The target is a DUF4258 domain-containing protein from Cyanophyceae.

Target sequence: MNQQPDYQVEKTALIKELSLLGIKHTPEKIVRIARQPDGKIVFLEEGNTEAGLQHILENHFDQFTDVGIEPHQIPDAVIAAVTQGRIVGYQGRKKTRLIYEVSFNSKIHYIAVTISNNGYIVGANPRTSP

Starting nanobody (VHH), numbered sequentially along the chain: EVQLVESGGGLVQPGGSLTLSCAASGFTGRFLWMAWYRQAPGKKRELVAGIFLVGKADYMDSVKGRFTISRDNAKNSVYLQMNSLRAEDTAVYYCATDSWGSGSYYSGGKPDLWGQGTLVTVSS

Here is the predicted structure of the unmutated complex.
């Protein structure tokens, strides 16, 4: 079944909640926004060369397509990882880059994602193993 | 109501060039992904080229180096410059977009807004 809640309504409500919480964001540039199981709002903006969707695509586009995530699916795969995946590891000295195991396209994927304290998705890349 | 309107198709000789254009109307937002698909008789519709709002483009292998996709975000328009055309490029070409307000983002949604198509025929 491919029926979903009206995402535009959910997006609008979550963006309003970011504003009420005083979380810095650019509403018109939010590509995807969702709530994690623990209640934290995470969001992916269009970004720039340093963070966000542009950064992810510039640095990791081929890595995503190599593991079977088509170009237009990349934003959805990142959101699925951080909302539906389970944490199976960490990257980096500060342990701010979590590795999520998630089912996407009927396959298990490992996607490493850096999320700021405010919920901004800074970067993401797929992995072949935990 | 949002509409995608293609133009620029036609008859061209092998080795020739065409530019396809697609304009969106009735939409004030920004499409995350805009793409050209094509469908030859008896074949499945296939992605030819696509481009993200942030400028990253992707191409099917057989058109790399011959086709160039570009977009004008201010006009919500996408273009396909087709050079060095071959008989196997003959198809109906469709403009499509990934509408994020209606898609199923957990299932890796397919384009859900399509133009009517424009016919490209490459023939001597």

All structures and effects on binding described here come from computational prediction, and none is measured in a lab.

The first variant has arginine in place of Leu32 in the binder's CDR1 and valine in place of Ser104 in CDR3. Leu32 rests against target Val31 and Pro75, while Ser104 has no consistent partner. The predicted effect on binding is strongly unfavorable, so the starting design remains the parent, meaning the best design so far and the one that receives the next edit. The variant cannot be placed reliably on the target. A long, charged side chain probably fits poorly where leucine meets nonpolar residues, but the two edits come together and neither can take the blame alone.

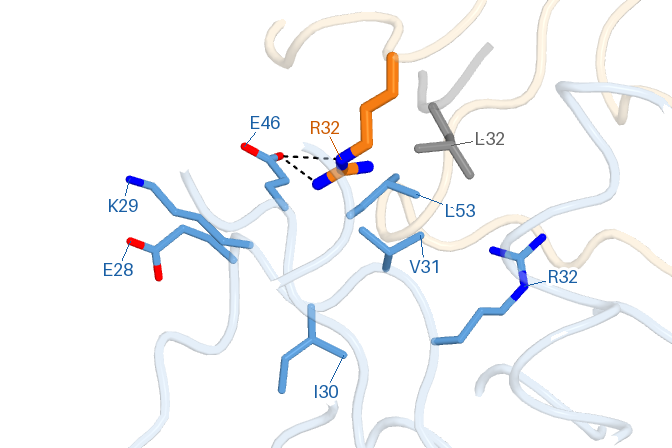
Arginine (orange) in place of Leu32 (gray), with target residues in blue, including Lys29, Val31, Arg32 and Glu46. Only one of the repeated predictions is pictured each time, with dashes for its possible hydrogen bonds; the discussion ignores those that don't recur across predictions.

Next comes phenylalanine in place of Gly108, a CDR3 residue whose backbone hydrogen-bonds to target Gln73. Introduced into this binder, the edit is predicted to be a neutral change, and the parent keeps its glycine. The new ring lies against target Asp76 and Phe104. It may simply trade one modest interaction for another, which is a reminder that covering more surface need not improve a design.

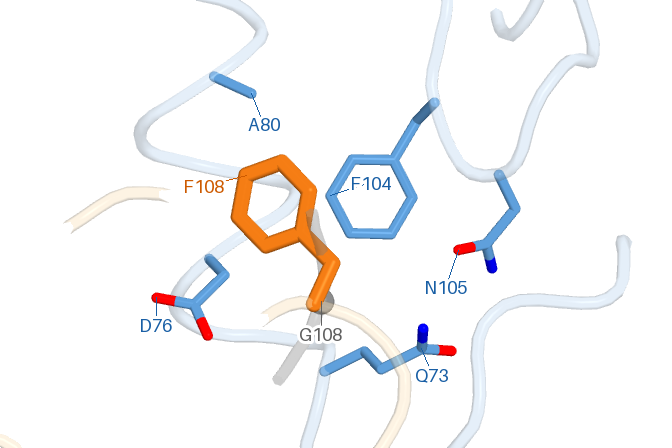
Phenylalanine in place of Gly108, with target Gln73, Asp76, Ala80 and Phe104.

Another CDR3 variant combines threonine in place of Ser104 with tryptophan in place of Tyr105. The serine has no lasting contact, and the tyrosine sits against target Tyr7 and Asp76. Once these edits are made, the modelled interaction is undermined, and both are dropped. There is no trustworthy pose from which to read new contacts. Tryptophan could be too bulky for the tyrosine's space, or the branched threonine could alter the loop, and this variant cannot separate those possibilities.

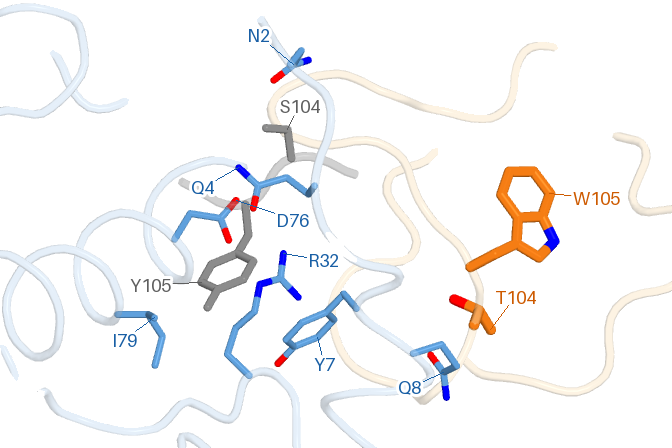
Tryptophan in place of Tyr105 and threonine in place of Ser104, laid onto the parent's pose, with target Tyr7, Arg32, Asp76 and Ile79.

In CDR2, take asparagine in place of Val54, which leans on target Glu46 and Gln54. The prediction is a binder likely looser than the parent, so valine stays. The variant's position on the target is uncertain. Although both of valine's partners have polar tips, they also have methylene groups, and a compact nonpolar side chain may fit against those better than an amide that must give up water.

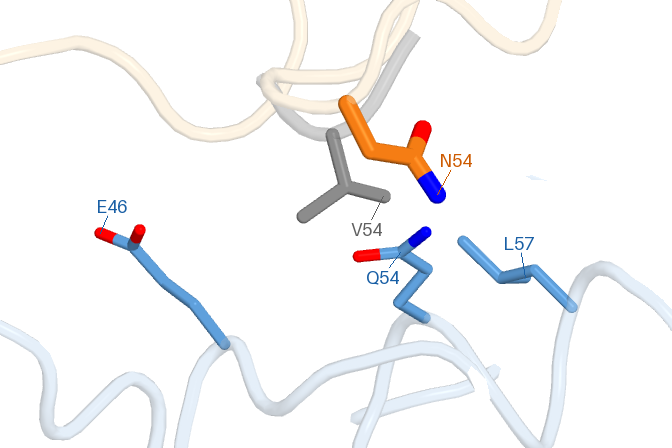
Asparagine in place of Val54, laid onto the parent's pose, with target Glu46, Gln54 and Leu57.

Lysine in place of Tyr106 changes a CDR3 residue that lies against target Gln84. Relative to the parent, the edit is expected to be neutral for binding, and it is not carried forward. The lysine finds no regular partner, while the backbone of binder Ser102 picks up a hydrogen bond to target Asn2. Either the tyrosine contact is worth little or the new bond makes up for it.

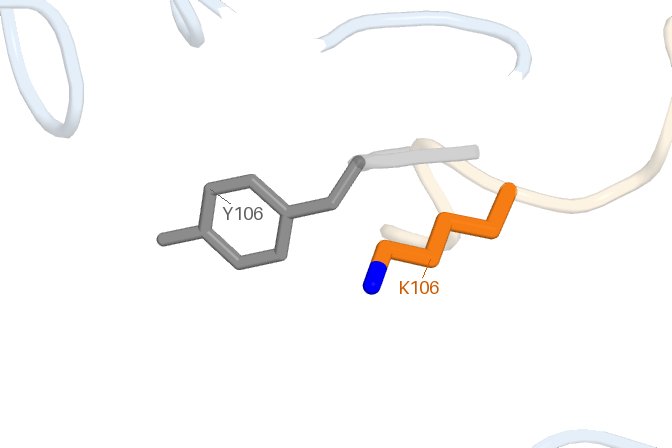
Lysine in place of Tyr106, with the parent laid onto the variant's pose and no target residue near enough to draw.

Back in CDR2, the next edit is tyrosine in place of Asp58, whose side chain sits against target Phe61 and Pro71. The computed effect on binding is strongly favorable, and this variant becomes the parent. Tyr58 touches the same target residues, and elsewhere binder Leu47 in the framework now meets target Pro71, while binder Pro111 meets target His72. The likely reason is a better chemical match. A carboxylate pays to shed water beside a phenyl ring and a proline and gets little back, whereas an aromatic ring can pack well against both.

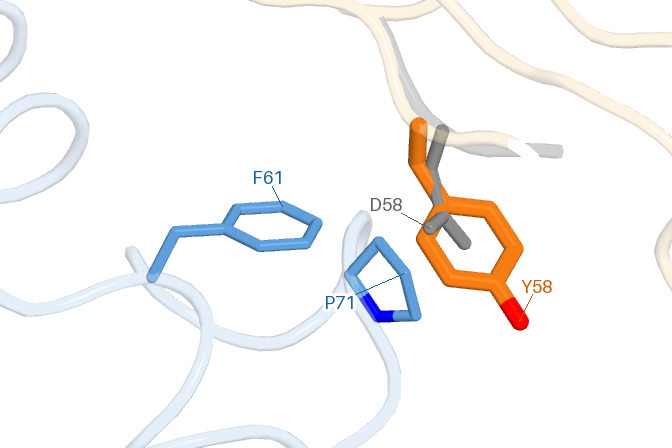
Tyrosine in place of Asp58, with target Phe61 and Pro71.

On that background comes tyrosine in place of Lys110, a CDR3 residue that only grazes target His72. The edit is predicted to be a neutral change for binding, so lysine is retained. Tyrosine makes the same glancing contact, which suggests that this side chain is too peripheral for its charge or ring to matter much.

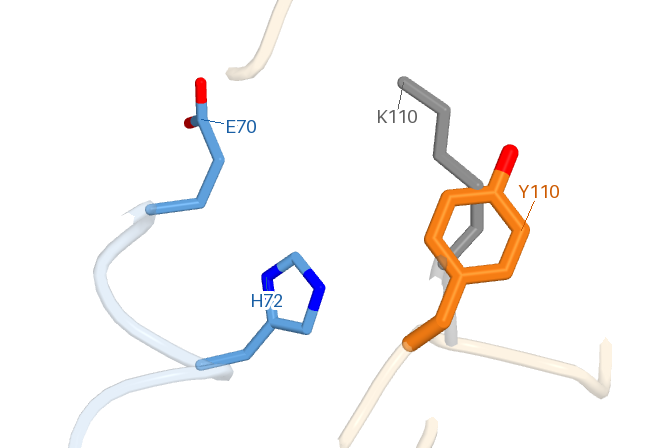
Tyrosine in place of Lys110, with target Glu70 and His72.

Tyrosine in place of Phe52 adds a hydroxyl to a CDR2 ring surrounded by target Leu57, Pro71, His72 and Pro75. Once the edit is made, the modelled interaction is strengthened, and the variant takes over as parent. Tyr52 keeps those neighbors, reaches the target's Leu53 and hydrogen-bonds to the backbone of target Pro71 and His72, although binder Pro111 loses its contact with His72. The hydroxyl probably helps because it finds backbone partners while the ring stays packed. Without such partners, a polar group in so enclosed a spot would usually be a cost.

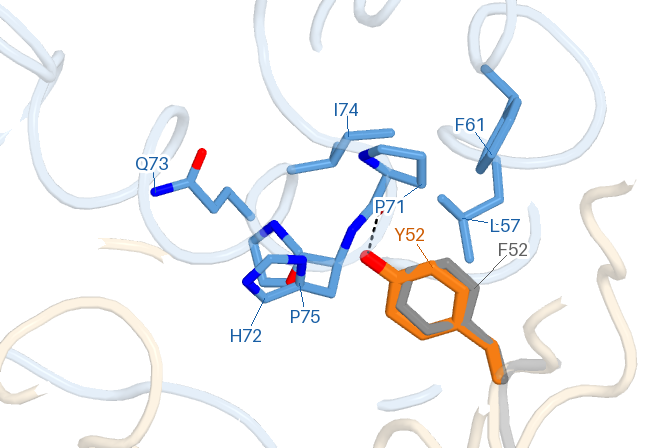
Tyrosine in place of Phe52, with target Leu57, Pro71, His72 and Pro75.

The next variant has arginine in place of Ser104, which in this parent brushes target Asp76 from CDR3. The predicted binder is likely on par with the parent, and serine stays. You might expect a salt bridge to that aspartate, but the arginine only skims target Gln4. An opposite charge nearby is evidently no guarantee that a flexible side chain will pair with it.

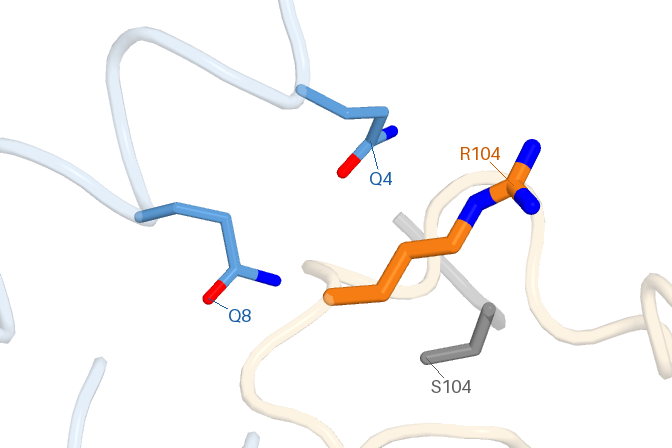
Arginine in place of Ser104, with the parent laid onto the variant's pose, beside target Gln4 and Gln8.

In CDR1, consider lysine in place of Arg30. The arginine forms a salt bridge with target Glu46 and a hydrogen bond to the backbone of target Glu28. Compared with the parent, the edit is expected to be neutral for binding, and it is set aside. Lysine reproduces both interactions, so a positive charge on a long side chain appears to be enough here.

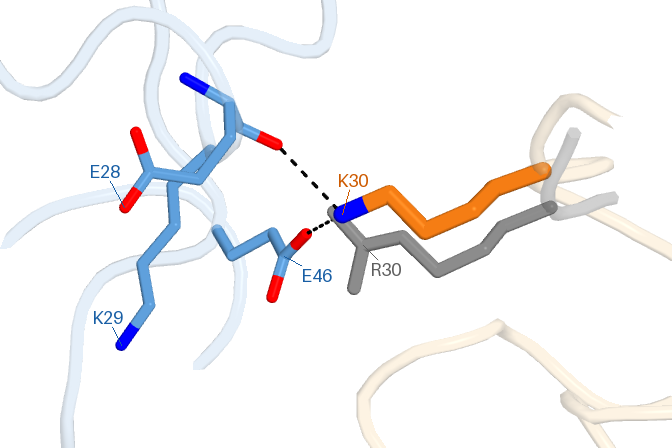
Lysine in place of Arg30, with target Glu28, Lys29 and Glu46.

Serine in place of the binder's Leu53 shrinks a CDR2 side chain that rests on target Glu46. The computed effect on binding is essentially nil, and leucine remains. The serine hydrogen-bonds to the same glutamate, plausibly recovering about as much as is lost with the leucine's packing.

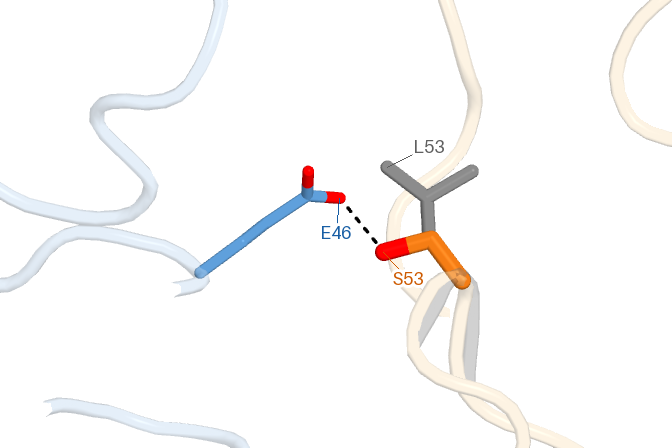
Serine in place of binder Leu53, with target Glu46.

Aspartate in place of Gly101 adds a charge at a CDR3 position with no persistent target contact. Introduced into the parent, it is a neutral change for predicted binding and is not kept. The aspartate comes only into light contact with target Tyr7 and Gln8, and probably stays mostly in water.

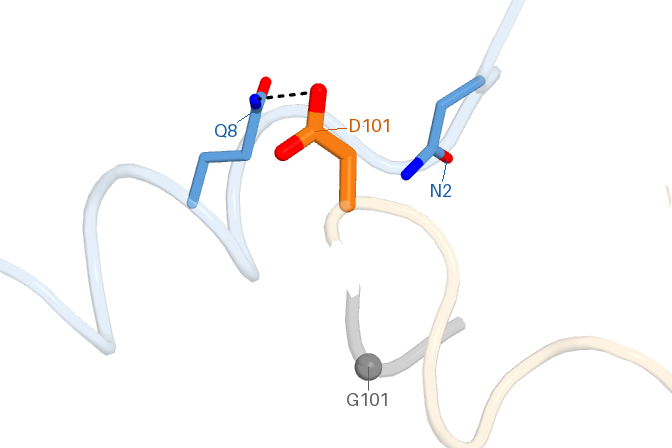
Aspartate in place of Gly101, with the parent laid onto the variant's pose, beside target Asn2 and Gln8.

The same unengaged position is then tried with threonine in place of Gly101. With this edit made, the modelled interaction is preserved at about the parent's level, and glycine again stays. Threonine just reaches target Gln8, and binder Trp100 settles against target Tyr7. Since both a charged and a branched residue are tolerated, the position seems neither to need glycine's flexibility nor to offer these side chains much to hold.

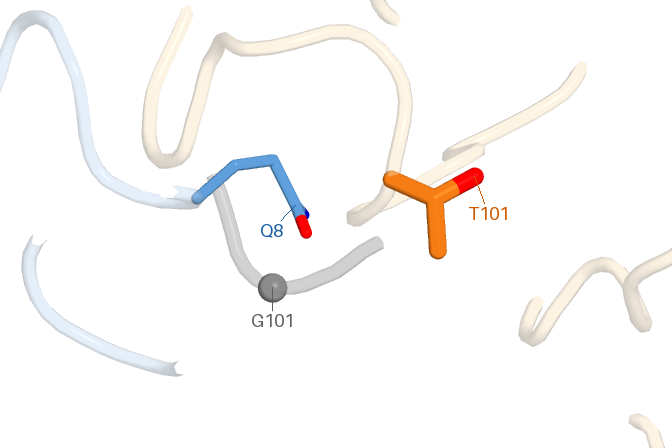
Threonine in place of Gly101, with the parent laid onto the variant's pose, beside target Gln8.

Nearby in CDR3, a variant pairs leucine in place of Asp98 with proline in place of Trp100. In the parent, Asp98 makes marginal contact with target His72 and Trp100 has no stable partner. The prediction is a binder likely tighter than the parent, and both edits are carried forward. Leu98 sits against His72, while Pro100 only grazes target Gln8. Further along the loop, binder Tyr105 gains a hydrogen bond to target Glu10 and contact with Ala34, and binder Tyr106 rests on target Gln84. Leucine may give the histidine ring a better surface, and proline may steady the loop in a useful shape, but the credit belongs to the pair because neither is tested alone.

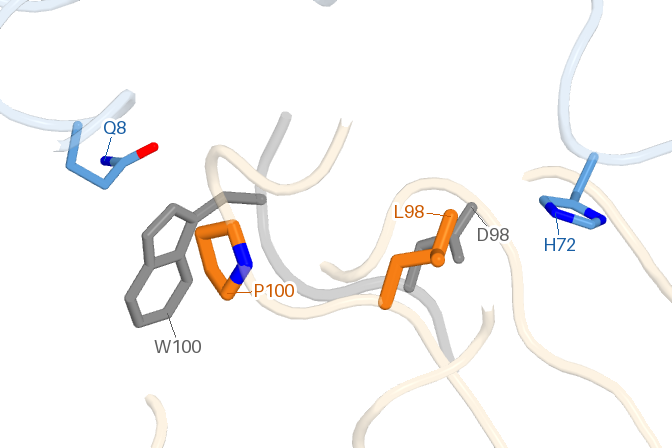
Leucine in place of Asp98 and proline in place of Trp100, with target Gln8 and His72.

Next are proline in place of Gly103 and aspartate in place of Ser104, CDR3 residues that lightly touch target Tyr7 and Gln4, respectively. Relative to the parent, the pair is expected to be neutral for binding, and it is not adopted. Pro103 still only brushes Tyr7, and Asp104 has no regular partner, but the binder shifts on the target. Binder Tyr105 gives up its bond to target Glu10 for packing and a backbone hydrogen bond with target Arg32, and binder Tyr106 meets target Tyr7. Meanwhile, binder Tyr52 and Leu98 lose contact with target Leu53 and His72, respectively. The gains and losses seem to cancel.

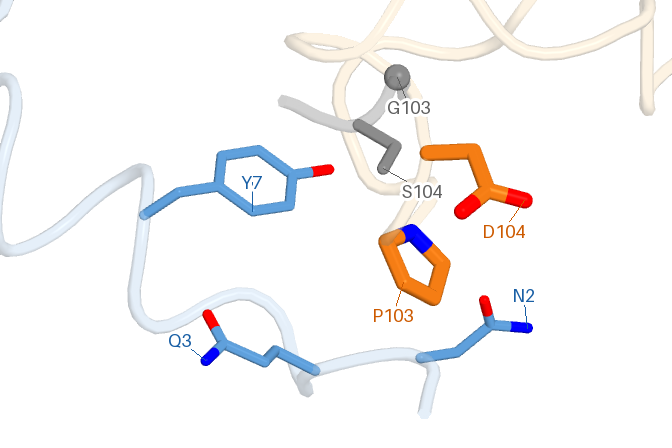
Proline in place of Gly103 and aspartate in place of Ser104, with the parent laid onto the variant's pose, beside target Asn2, Gln3 and Tyr7.

Phenylalanine in place of the binder's Leu53 returns to the CDR2 residue lying against target Glu46. The predicted effect on binding is unfavorable, so the parent is unchanged. The ring still touches Glu46, but binder Val54 no longer does. Binder Tyr106 also leaves target Gln84, and the backbone of binder Gly109 loses a hydrogen bond to target Asp76. Given that serine is tolerated, the trouble is probably bulk, with a rigid ring disturbing how the rest of the binder sits.

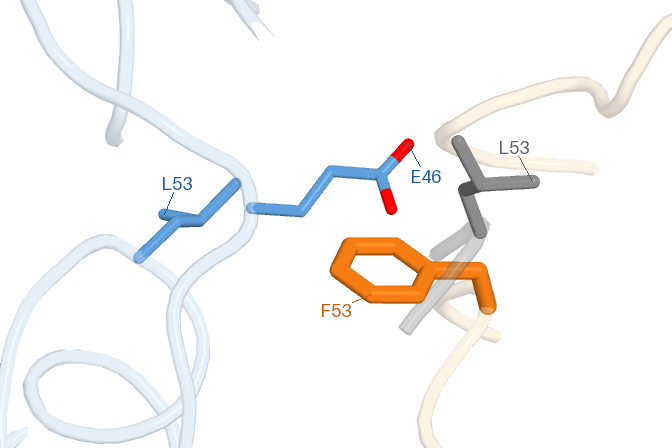
Phenylalanine in place of binder Leu53, with the target's Glu46 and Leu53.

Serine in place of Trp33 changes a CDR1 residue that lies against target Pro71 and His72. Introduced into this binder, the edit is a large setback for predicted binding, and tryptophan stays. Serine makes no lasting contact and the pose moves. Binder Leu47, Leu98 and Tyr105 lose their respective interactions with target Pro71, His72 and Glu10. New contacts appear, from binder Tyr58 to target His72, binder Pro100 to target Val31, and the binder's Ser99 backbone to target Arg32, but they do not compensate. The broad indole ring probably acts as an anchor that holds the surrounding contacts in register.

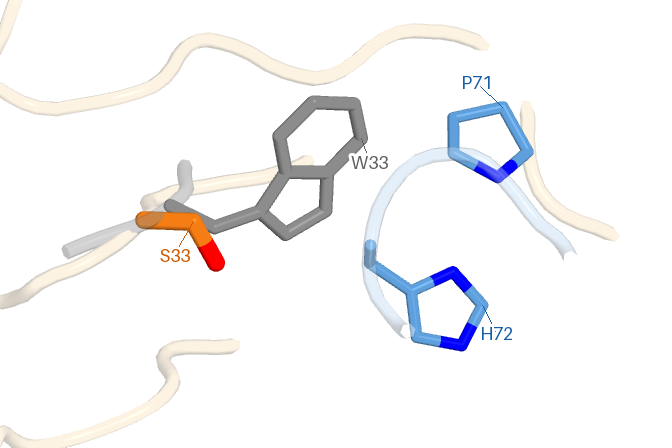
Serine in place of Trp33, with target Pro71 and His72.

Asparagine in place of the binder's Leu53 puts an amide where leucine meets target Glu46. Once the edit is made, the modelled interaction is about as strong as the parent's, and leucine is kept. Like serine, asparagine hydrogen-bonds to the glutamate. This fits a position that accepts either packing or hydrogen bonding, provided the side chain is not too large.

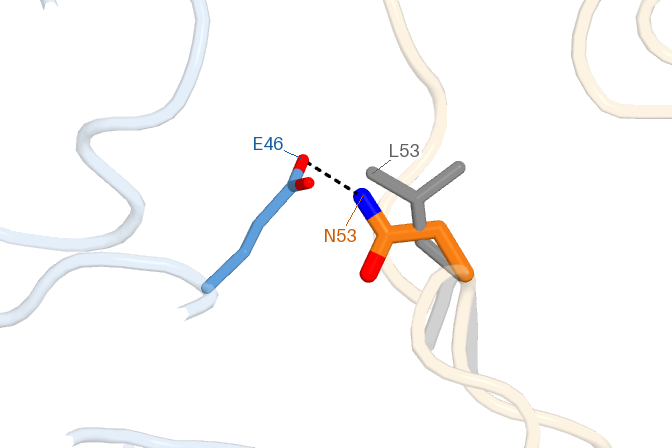
Asparagine in place of binder Leu53, with target Glu46.

The best design overall has tyrosine in place of Phe52, tyrosine in place of Asp58, leucine in place of Asp98 and proline in place of Trp100. It is predicted to bind far better than the starting design, and its interface is modelled with confidence.

Its sequence is: EVQLVESGGGLVQPGGSLTLSCAASGFTGRFLWMAWYRQAPGKKRELVAGIYLVGKAYYMDSVKGRFTISRDNAKNSVYLQMNSLRAEDTAVYYCATLSPGSGSYYSGGKPDLWGQGTLVTVSS

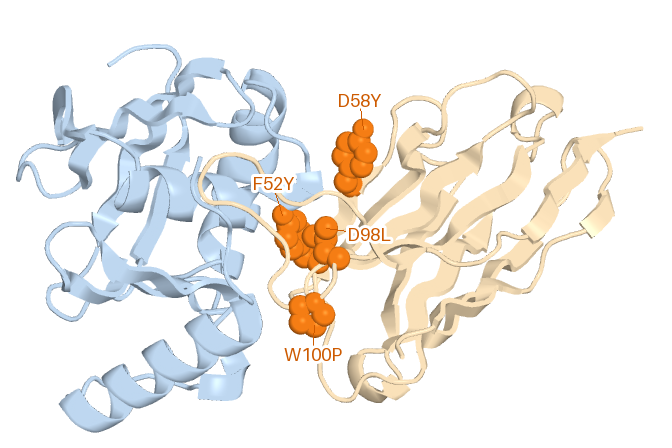
The whole final complex, with the target in pale blue, the binder in pale orange and the side chains that differ from the start as orange spheres.

For this target, the predictions favor aromatic and nonpolar side chains around its Pro71 and His72 and the adjoining Leu57, Phe61 and Pro75. On the binder, that means a large ring at Trp33, an aromatic residue at Tyr58, and Tyr52 with its hydroxyl reaching the target backbone. Binder Leu47 and Lys56 add packing on this patch, as does Leu98, which is favored together with Pro100. Around target Glu46, the modelled binder does well with arginine or lysine at position 30, valine at 54, and leucine, serine or asparagine at 53. Binder Leu32 covers target Val31, binder Tyr105 reaches target Glu10 and Ala34, and the backbone of binder Gly109 hydrogen-bonds to target His72, Gln73 and Asp76.

The edits tried singly at binder positions 101, 104, 106, 108 and 110 make little predicted difference. The predictions argue against shrinking Trp33 to serine, leaving aspartate at 58, or putting phenylalanine at 53 or asparagine at 54. Arginine at 32 and tryptophan at 105 also look best avoided, though each is seen only alongside an edit at 104.